# Nanobody mutants against an Enterobacterales fimbrial protein

The nanobody covered a patch of neighbouring strands and adjoining loops on its target, a fimbrial protein from Enterobacterales. Nonpolar and polar side chains shared this surface, and the binder reached it through its CDR2 and CDR3 loops. All structures and outcomes here were predicted by computation, and none was checked by experiment.

Target sequence: MSKVVMKINYYNLLSLFFTVMPLCSSAATSSATKLIPITATFVAPPCNVSFSDGSNTQEVNLGDITLGEKIHAPFSLKIECKYSRGSSINAGVVTGSLSVDDKRLIQMQDEMTGNVTPVYLSLKDSQSSAIEFNTISGADTGKPFCPGDSTRTCIITPVTTVRSGAGIVAGTKLTAAIIFTINNP

Starting nanobody: QVQLVESGGGLVQAGGSLRLSCAASGSSVSDYIMGWYRQAPGKQRELVAAIDPGGDTAYGDFVKGRFTISRGNAKNTVYLQMNSLSVEDTAVYYCAAYRYSSRRNPYEYWGQGTQVTVSS

Folding the sequences together gives this model.
């Protein structure tokens, strides 16, 4: 029996920026100090993304999978906006391999070996459209999803596909990691 | 342990409406994502609609505004209002409840389904 473990992170540039500053202050931290001769106001982003419990990281355990397609339990991303402003989400692959033929499909990797497997993972947005993924480099960006201008929740549905004849061994533990980044245009 | 029971299915003429209900018992589902799924003969089960604890919704692309999922106020019930039905909507409709937790597997419960048949 194969088990699929998906770790989902979100990434908020300004939240990460703020988070790093407090951690650095416990170390009495000059590493964050900058000399800026130009007067500027640093403006926090209007919208931030988290998981529904407010956390920045969530492990989504898909349970056992078998040959063929399986639609898994959905999870929610929470977008909190200070004020009305257009926003959307991009998804990036951190662990696993984005399919060269289809940027909506991630090949999950064997957790023990790190090898790419014939198990494909896709995510469906709240419109049941398959989400497109960016590479880590950002050179090939996917189409944003969950557009809106206010505080909202985005329901995401994972779908796995195990292709026949691919040689995957029963009991293989599979993993992928995905980062969600909010776009504040 | 959650038990889900669907009702409200039946025979309806094309262009007509039906309201499905899903009653949950055993435990509260207020923290669950609730969903309606359907499966027609020879087809895979597909998402019709889902609603999260905060009231935000998701719909399958074939719904195109015709269906509305809602959650009963303080009740353990979820509804699917189906309007402008066509023959292609003929299927068994299933209610499901999901919640991810610190467990390895999510809490996941399914009803036994209710038949919806749309005649031309």
């Amino acid at each position: 029996m194969s088990k699929v473990v998906m770790k989902i992170n979100y990434y908020n540039l300004l939240s990460l920026f703020f988070t790093v500053m407090p951690l650095c202050s416990s170390a009495a931290t000059s590493s964050a100090t900058k000399l800026i001769p130009i007067t500027a106001t640093f403006v926090a982003p209007p919208c931030n993304v988290s998981f529904s419990d407010g956390s920045n990281t969530q492990e989504v355990n898909l349970g056992d999978i078998t040959l063929g397609e399986k639609i898994h339990a959905p999870f929610s991303l929470k977008i909190e906006c200070k004020y009305s402003r257009g926003s959307s989400i991009n998804a990036g692959v951190v662990t696993g391999s984005l399919s060269v033929d289809d940027k909506r499909l991630i090949q999950m990797q064997d957790e023990m070996t790190g090898n790419v497997t014939p198990v494909y993972l896709s995510l469906k947005d709240s419109q049941s459209s398959a989400i497109e993924f960016n590479t880590i480099s950002g050179a090939d960006t996917g189409k944003p999803f969950c557009p809106g201008d206010s505080t909202r929740t985005c329901i995401i549905t994972p779908v796995t596909t195990v292709r026949s004849g691919a040689g995957i061994v029963a009991g293989t533990k599979l993993t992928a990691a995905i980062i969600f980044t909010i776009n504040n245009p | 342990q959650v038990q889900l029971v669907e009702s409200g299915g039946g025979l309806v003429q094309a262009g007509g409406s039906l309201r499905l209900s899903c009653a949950a018992s055993g435990s509260s589902v207020s923290d669950y994502i609730m969903g309606w799924y359907r499966q027609a003969p020879g087809k895979q089960r597909e998402l019709v609609a889902a609603i999260d604890p905060g009231g935000d919704t998701a719909y399958g692309d074939f719904v195109k505004g015709r269906f509305t999922i809602s959650r009963g106020n303080a009740k353990n019930t979820v509804y699917l209002q189906m309007n402008s039905l066509s023959v292609e909507d003929t299927a068994v409709y299933y209610c499901a409840a999901y919640r991810y937790s610190s467990r390895r597997n999510p809490y996941e419960y399914w009803g036994q389904g209710t038949q919806v048949t749309v005649s031309s």

Residues were numbered sequentially along each chain, without an antibody numbering scheme. Each mutant was built on and compared with the current lead, initially the starting design.

## The CDR loops across the target's strands

The first mutant combined A58->W in CDR2 with Y100->F in CDR3. Binder A58 had rested against target S126 and I155, while binder Y100 had covered target V60, A73, P74 and F75 and hydrogen-bonded to the A73 backbone. Predicted affinity fell sharply, and the mutant could not be placed reliably on the target. Tryptophan may have been too bulky at position 58, or phenylalanine may have suffered for lacking a hydrogen-bond donor, but the two effects could not be separated.

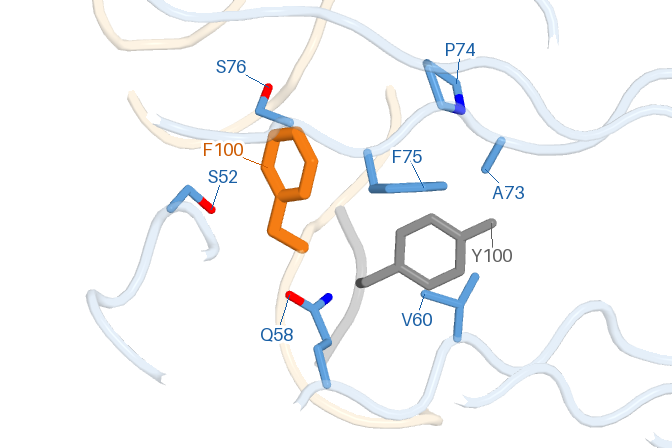
Y100->F, overlaid on the earlier pose near target V60, A73, P74 and F75, with the old side chain gray, the new one orange and target residues blue. Throughout, dashed lines are the polar contacts of just the one model drawn; the description keeps to bonds found in a majority of the models.

D56->H replaced a CDR2 aspartate that had lain against target T153, hydrogen-bonding to both its side chain and its backbone. This mutant underperformed in silico. It gave no dependable structure, but a rigid, mostly neutral ring plausibly fitted there less well than a compact carboxylate.

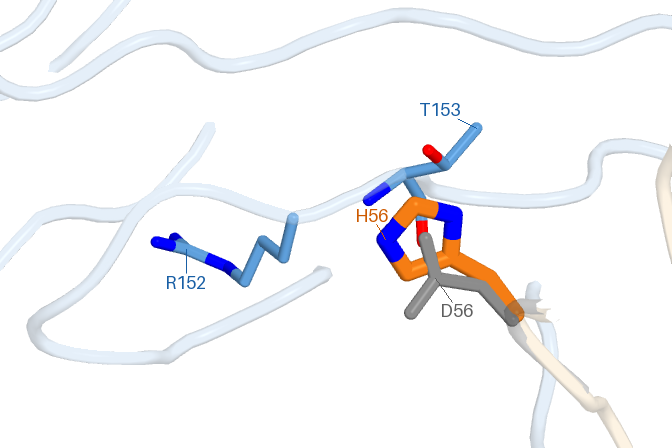
D56->H, overlaid on the earlier pose beside target R152 and T153.

In CDR1, I33->W altered a residue that had sat against target P74 and F75. The predicted effect was negative, and the binding geometry was uncertain. Both side chains are hydrophobic, so the size and shape of the indole were the likelier problem, on a patch that CDR3 also occupied.

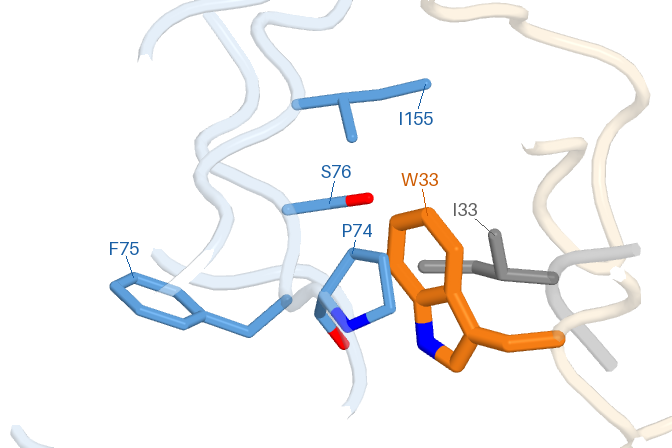
I33->W with target P74, F75, S76 and I155.

Y100->A exchanged the CDR3 ring lying over target V60, A73, P74 and F75 for a methyl group. The mutant was expected to be a weaker binder. Its contacts could not be assigned, though alanine presumably left the nonpolar patch poorly covered, and its side chain cannot form a hydrogen bond.

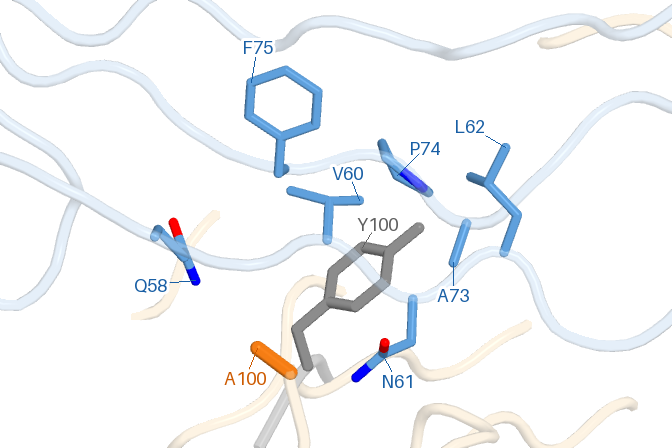
Y100->A facing target V60, A73, P74 and F75.

D52->E added a methylene to a CDR2 aspartate that had hydrogen-bonded to target S76 and leaned on target I155. Predicted affinity fell, and no trustworthy complex emerged. Because the charge was unchanged, the extra length probably crowded the site or misplaced the carboxylate.

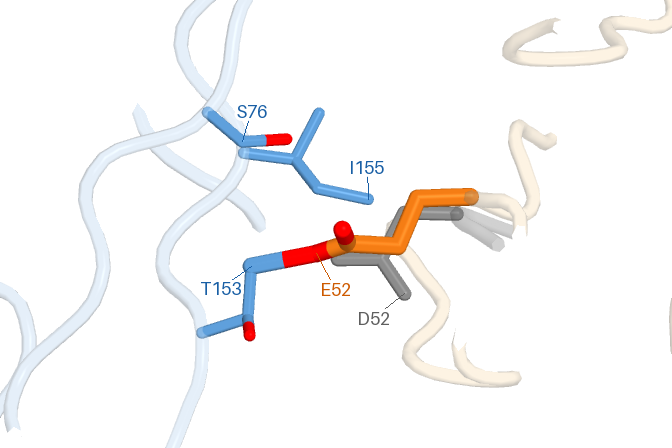
D52->E among target S76, T153 and I155.

D52->I was paired with Y98->H. Binder D52 had contacted target S76 and I155, and Y98 in CDR3 had rested on target A73 and P74. Predicted affinity stayed about level, so the starting design remained the current lead.

The new I52 only grazed target S76, T153 and I155, and H98 retained A73 alone. CDR3 gained contacts with target N61 and D64, while others lapsed, including binder I33 against target F75 and the bond from binder R104 to target N61. These shifts may have offset one another, and the hydrogen bond from position 52 appeared dispensable in this combination.

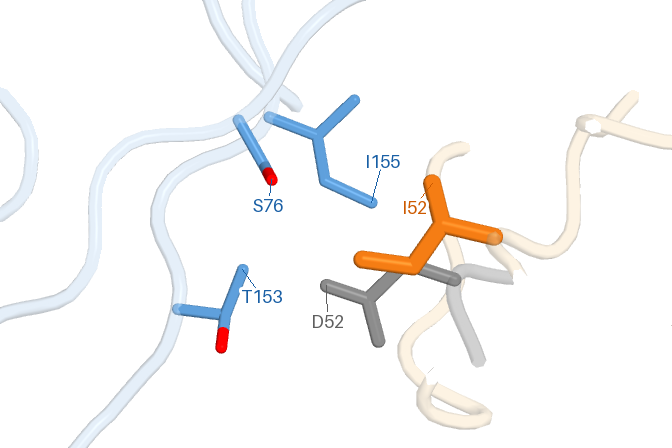
D52->I beside target S76, T153 and I155.

Y100->N put a short amide in place of the tyrosine that had spanned target V60, A73, P74 and F75. The mutant underperformed the current lead in silico, with its placement unresolved. Asparagine can donate hydrogen bonds, which suggested that a polar group was insufficient here without a broad ring.

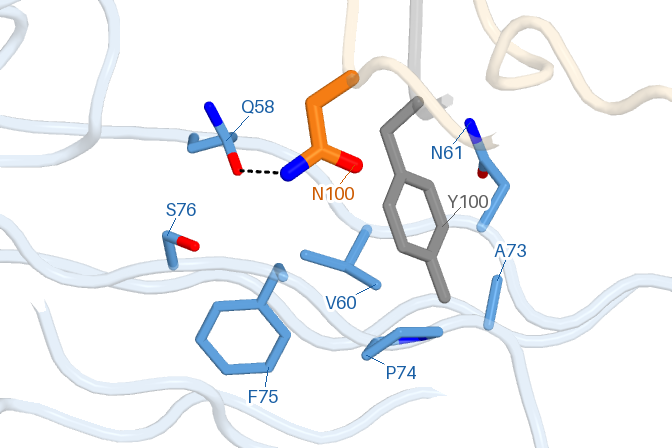
Y100->N near target V60, A73, P74 and F75.

## The flanks around target I155 and N61

A58->L enlarged the CDR2 side chain touching target S126 and I155. Predicted affinity rose, and this mutant became the current lead.

Leucine met the same target residues, probably filling the space beside nonpolar I155 more fully. Nearby, binder D56 traded its hydrogen bonds with target T153 for bonds to target S126 and the I155 backbone, and came against target C154. Some of the benefit may have come from this resettling of CDR2.

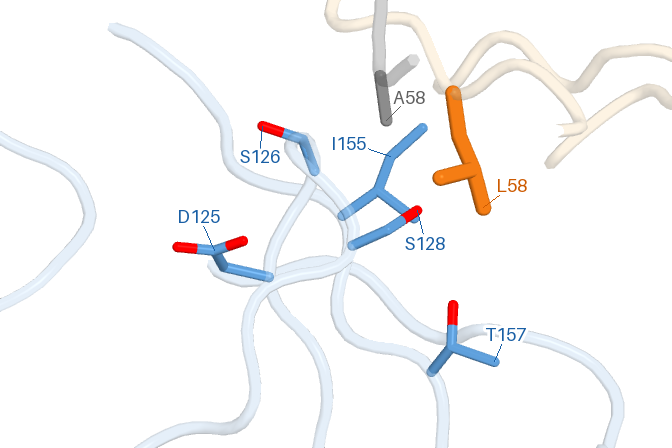
A58->L with target D125, S126, S128, I155 and T157.

R103->G removed the side chain of a CDR3 residue whose backbone had hydrogen-bonded to target N61. The predicted effect was positive, and G103 joined L58 in the current lead. The glycine backbone bonded to target E59 instead. Arginine had made no evident side-chain contact, so a small, flexible residue may have let the loop settle more comfortably at little cost.

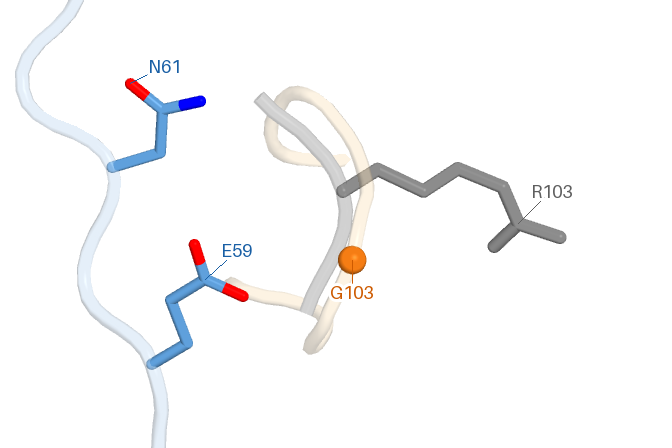
R103->G beside target E59 and N61.

L58->Y and Y100->W were introduced together. Binder L58 had contacted target S126 and I155. Binder Y100 had covered target V60, A73, P74 and F75, bonding to the A73 backbone and, through its own backbone, to target Q58. The double mutant was expected to be a stronger binder, and both mutations were carried forward.

W100 covered the same patch but hydrogen-bonded to the backbone of target P74, while Y58 lay against target K124, S128, I155 and T157. Binder framework residue D61 gained a salt bridge to target K124 and a hydrogen bond to target S128. The backbone of binder S101 bonded to target Q58, and binder G103 lost its bond to target E59. An indole, offering a broad face and an NH donor, plausibly suited the patch, but neither mutation could be credited alone.

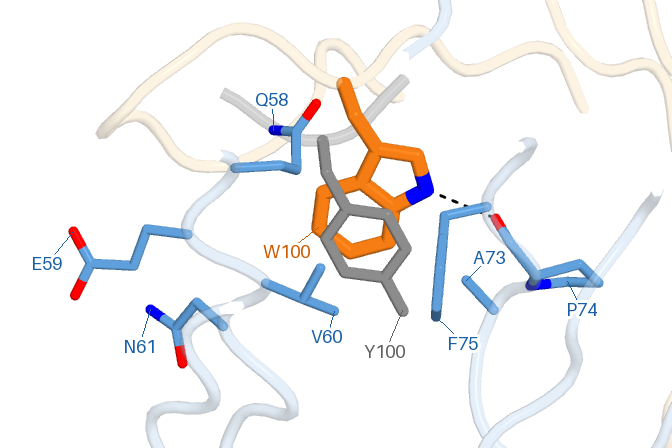
Y100->W over target V60, A73, P74 and F75.

## The CDR2 and CDR3 turns and their neighbours

G54->Y in CDR2 was combined with S102->H in CDR3. Binder G54 had only brushed target T153, and the backbone of binder S102 had hydrogen-bonded to target D53. The predicted effect was strongly negative, leaving no reliable view of the interface. Both mutations added rings where there may have been little room, and replacing glycine could also have strained the CDR2 turn.

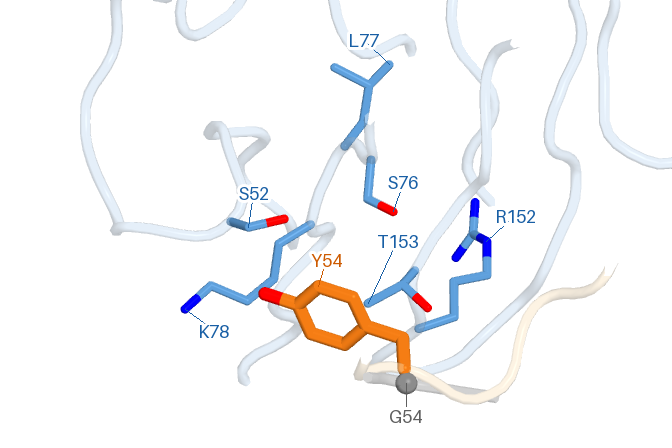
G54->Y, overlaid on the earlier pose near target S76, K78, R152 and T153.

W100->R and G103->Y both altered CDR3. The tryptophan had covered target V60, A73, P74 and F75, whereas the glycine had scarcely reached target E59. Predicted affinity dropped steeply, and the mutant's position on the target was unclear. Arginine would have brought a charge to a nonpolar patch, and tyrosine may have undone the flexibility gained at position 103. Either or both could have been responsible.

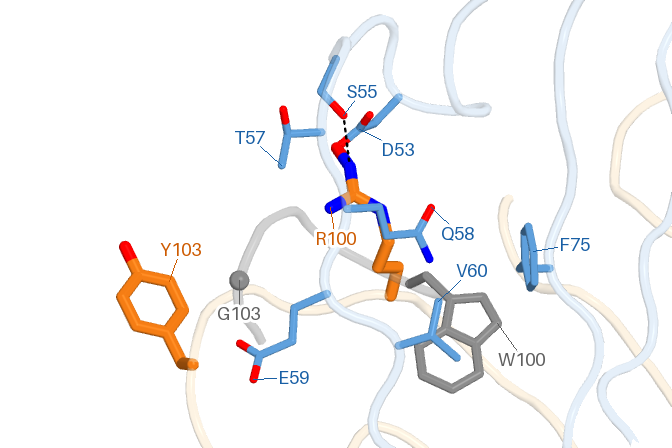
W100->R and G103->Y with target D53, Q58, E59, V60 and F75.

Another mutant carried I51->L and S102->L. Binder I51 in CDR2 had made marginal contact with target I155, and binder S102 had held target D53 through a backbone hydrogen bond. The result was expected to be a much weaker binder, and no credible arrangement was obtained. Leucine may have crowded the CDR3 turn, or altered branching at position 51 may have disturbed the support for CDR2.

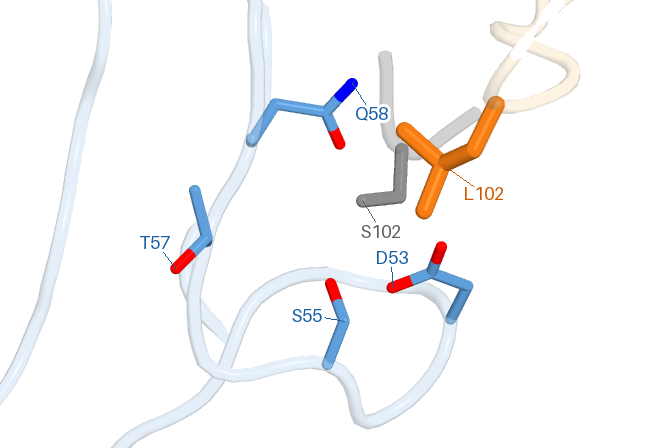
S102->L, overlaid on the earlier pose near target D53, S55, T57 and Q58.

T57->H accompanied S101->Y. Binder T57 in CDR2 had skimmed target S126 and I155, while the backbone of binder S101 had bonded to target Q58. This pair underperformed in silico. H57 stayed just as peripheral, and Y101 lacked the Q58 bond and only brushed target D53. The larger side chains thus seemed to cost a hydrogen bond without adding useful packing.

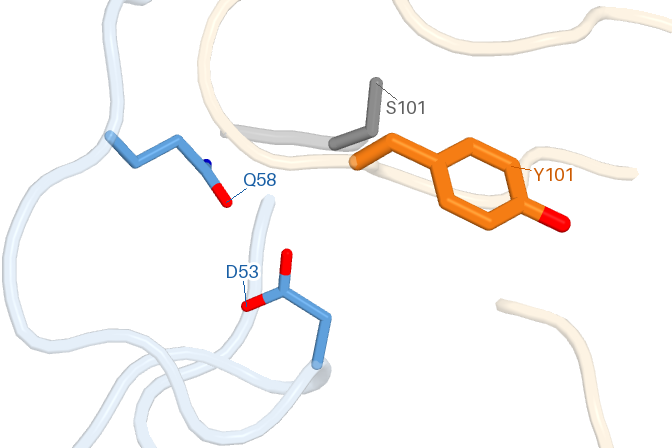
S101->Y beside target D53 and Q58.

S102->G, made alone, removed the side chain of the serine whose backbone had bonded to target D53. The predicted effect was roughly neutral, and the current lead was retained. Glycine preserved that bond. The backbone bond to target Q58 passed from binder S101 to G103, binder R104 engaged target N61, and binder D56 lost its packing against target I155. The loop apparently rearranged without net benefit.

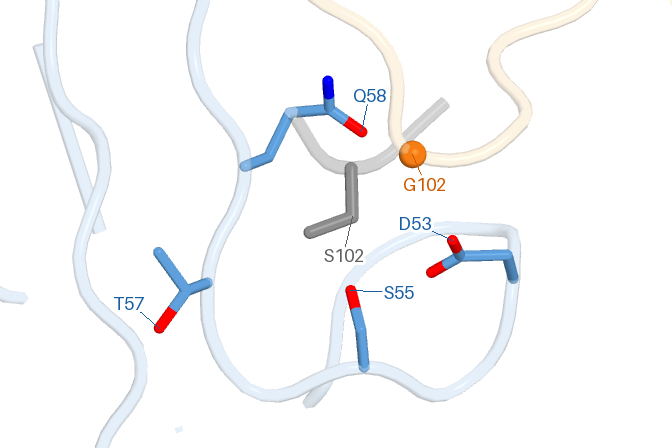
S102->G with target D53, S55, T57 and Q58.

Y58->L was then combined with S102->G. Binder Y58 had rested on target K124, S128, I155 and T157, and the backbone of binder S102 had bonded to target D53. This mutant outperformed the current lead in silico and replaced it.

L58 settled against target K124, D125, I155 and I156. The backbone of binder Y59 gained a bond to target K124, although binder D61 lost its bond to target S128. G102 now made only glancing contact with target D53. Binder G103 again took over the target Q58 bond from S101, and binder R104 paired backbone to backbone with target N61. Since S102->G alone had been neutral, leucine appeared preferable to tyrosine at position 58, at least alongside G102. Its smaller side chain may have let CDR2 sit closer to the strands.

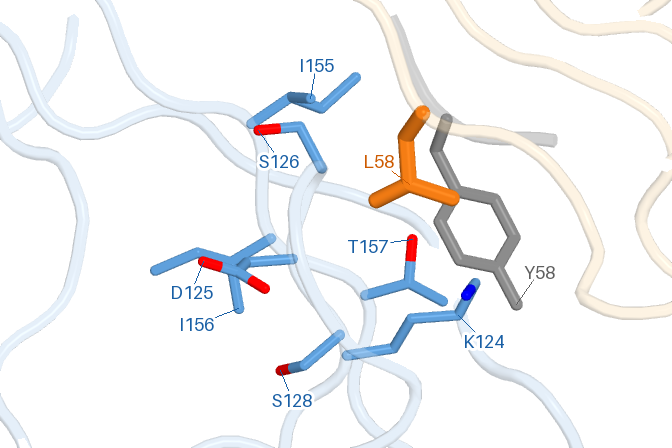
Y58->L among target K124, D125, I155, I156 and T157.

## The whole interface

That mutant was the best design overall, differing from the start by A58->L, Y100->W, S102->G and R103->G. It far outperformed the starting nanobody in silico, and its interface was modelled with confidence.

Final nanobody: QVQLVESGGGLVQAGGSLRLSCAASGSSVSDYIMGWYRQAPGKQRELVAAIDPGGDTLYGDFVKGRFTISRGNAKNTVYLQMNSLSVEDTAVYYCAAYRWSGGRNPYEYWGQGTQVTVSS

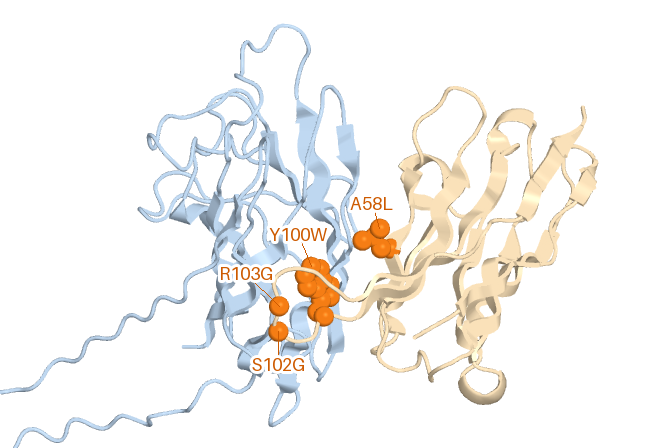
The final complex, with the target pale blue, the binder pale orange and the side chains that differ from the start as orange spheres.

The predictions favored a large aromatic side chain with a hydrogen-bond donor at binder position 100, covering target V60, P74 and F75. Binder I33 and Y98 shared this nonpolar region, and framework L47 met target I71. Around target I155, the preferred CDR2 had a medium-sized hydrophobic leucine at position 58 and short, hydrogen-bonding aspartates at 52 and 56, although isoleucine at 52 was tolerated in one pairing. At the edges, binder D61 and R104 formed salt bridges with target K124 and E59, respectively. Small residues at binder positions 101 to 103 seemed to help the CDR3 backbone bond to target Q58 and N61.

The predictions disfavored small residues at binder position 100, tryptophan at 33, glutamate at 52 and histidine at 56. On the less certain evidence of paired mutations, they also argued against arginine or phenylalanine at 100, tryptophan at 58, and bulky side chains in the turns at 54 and 101 to 103.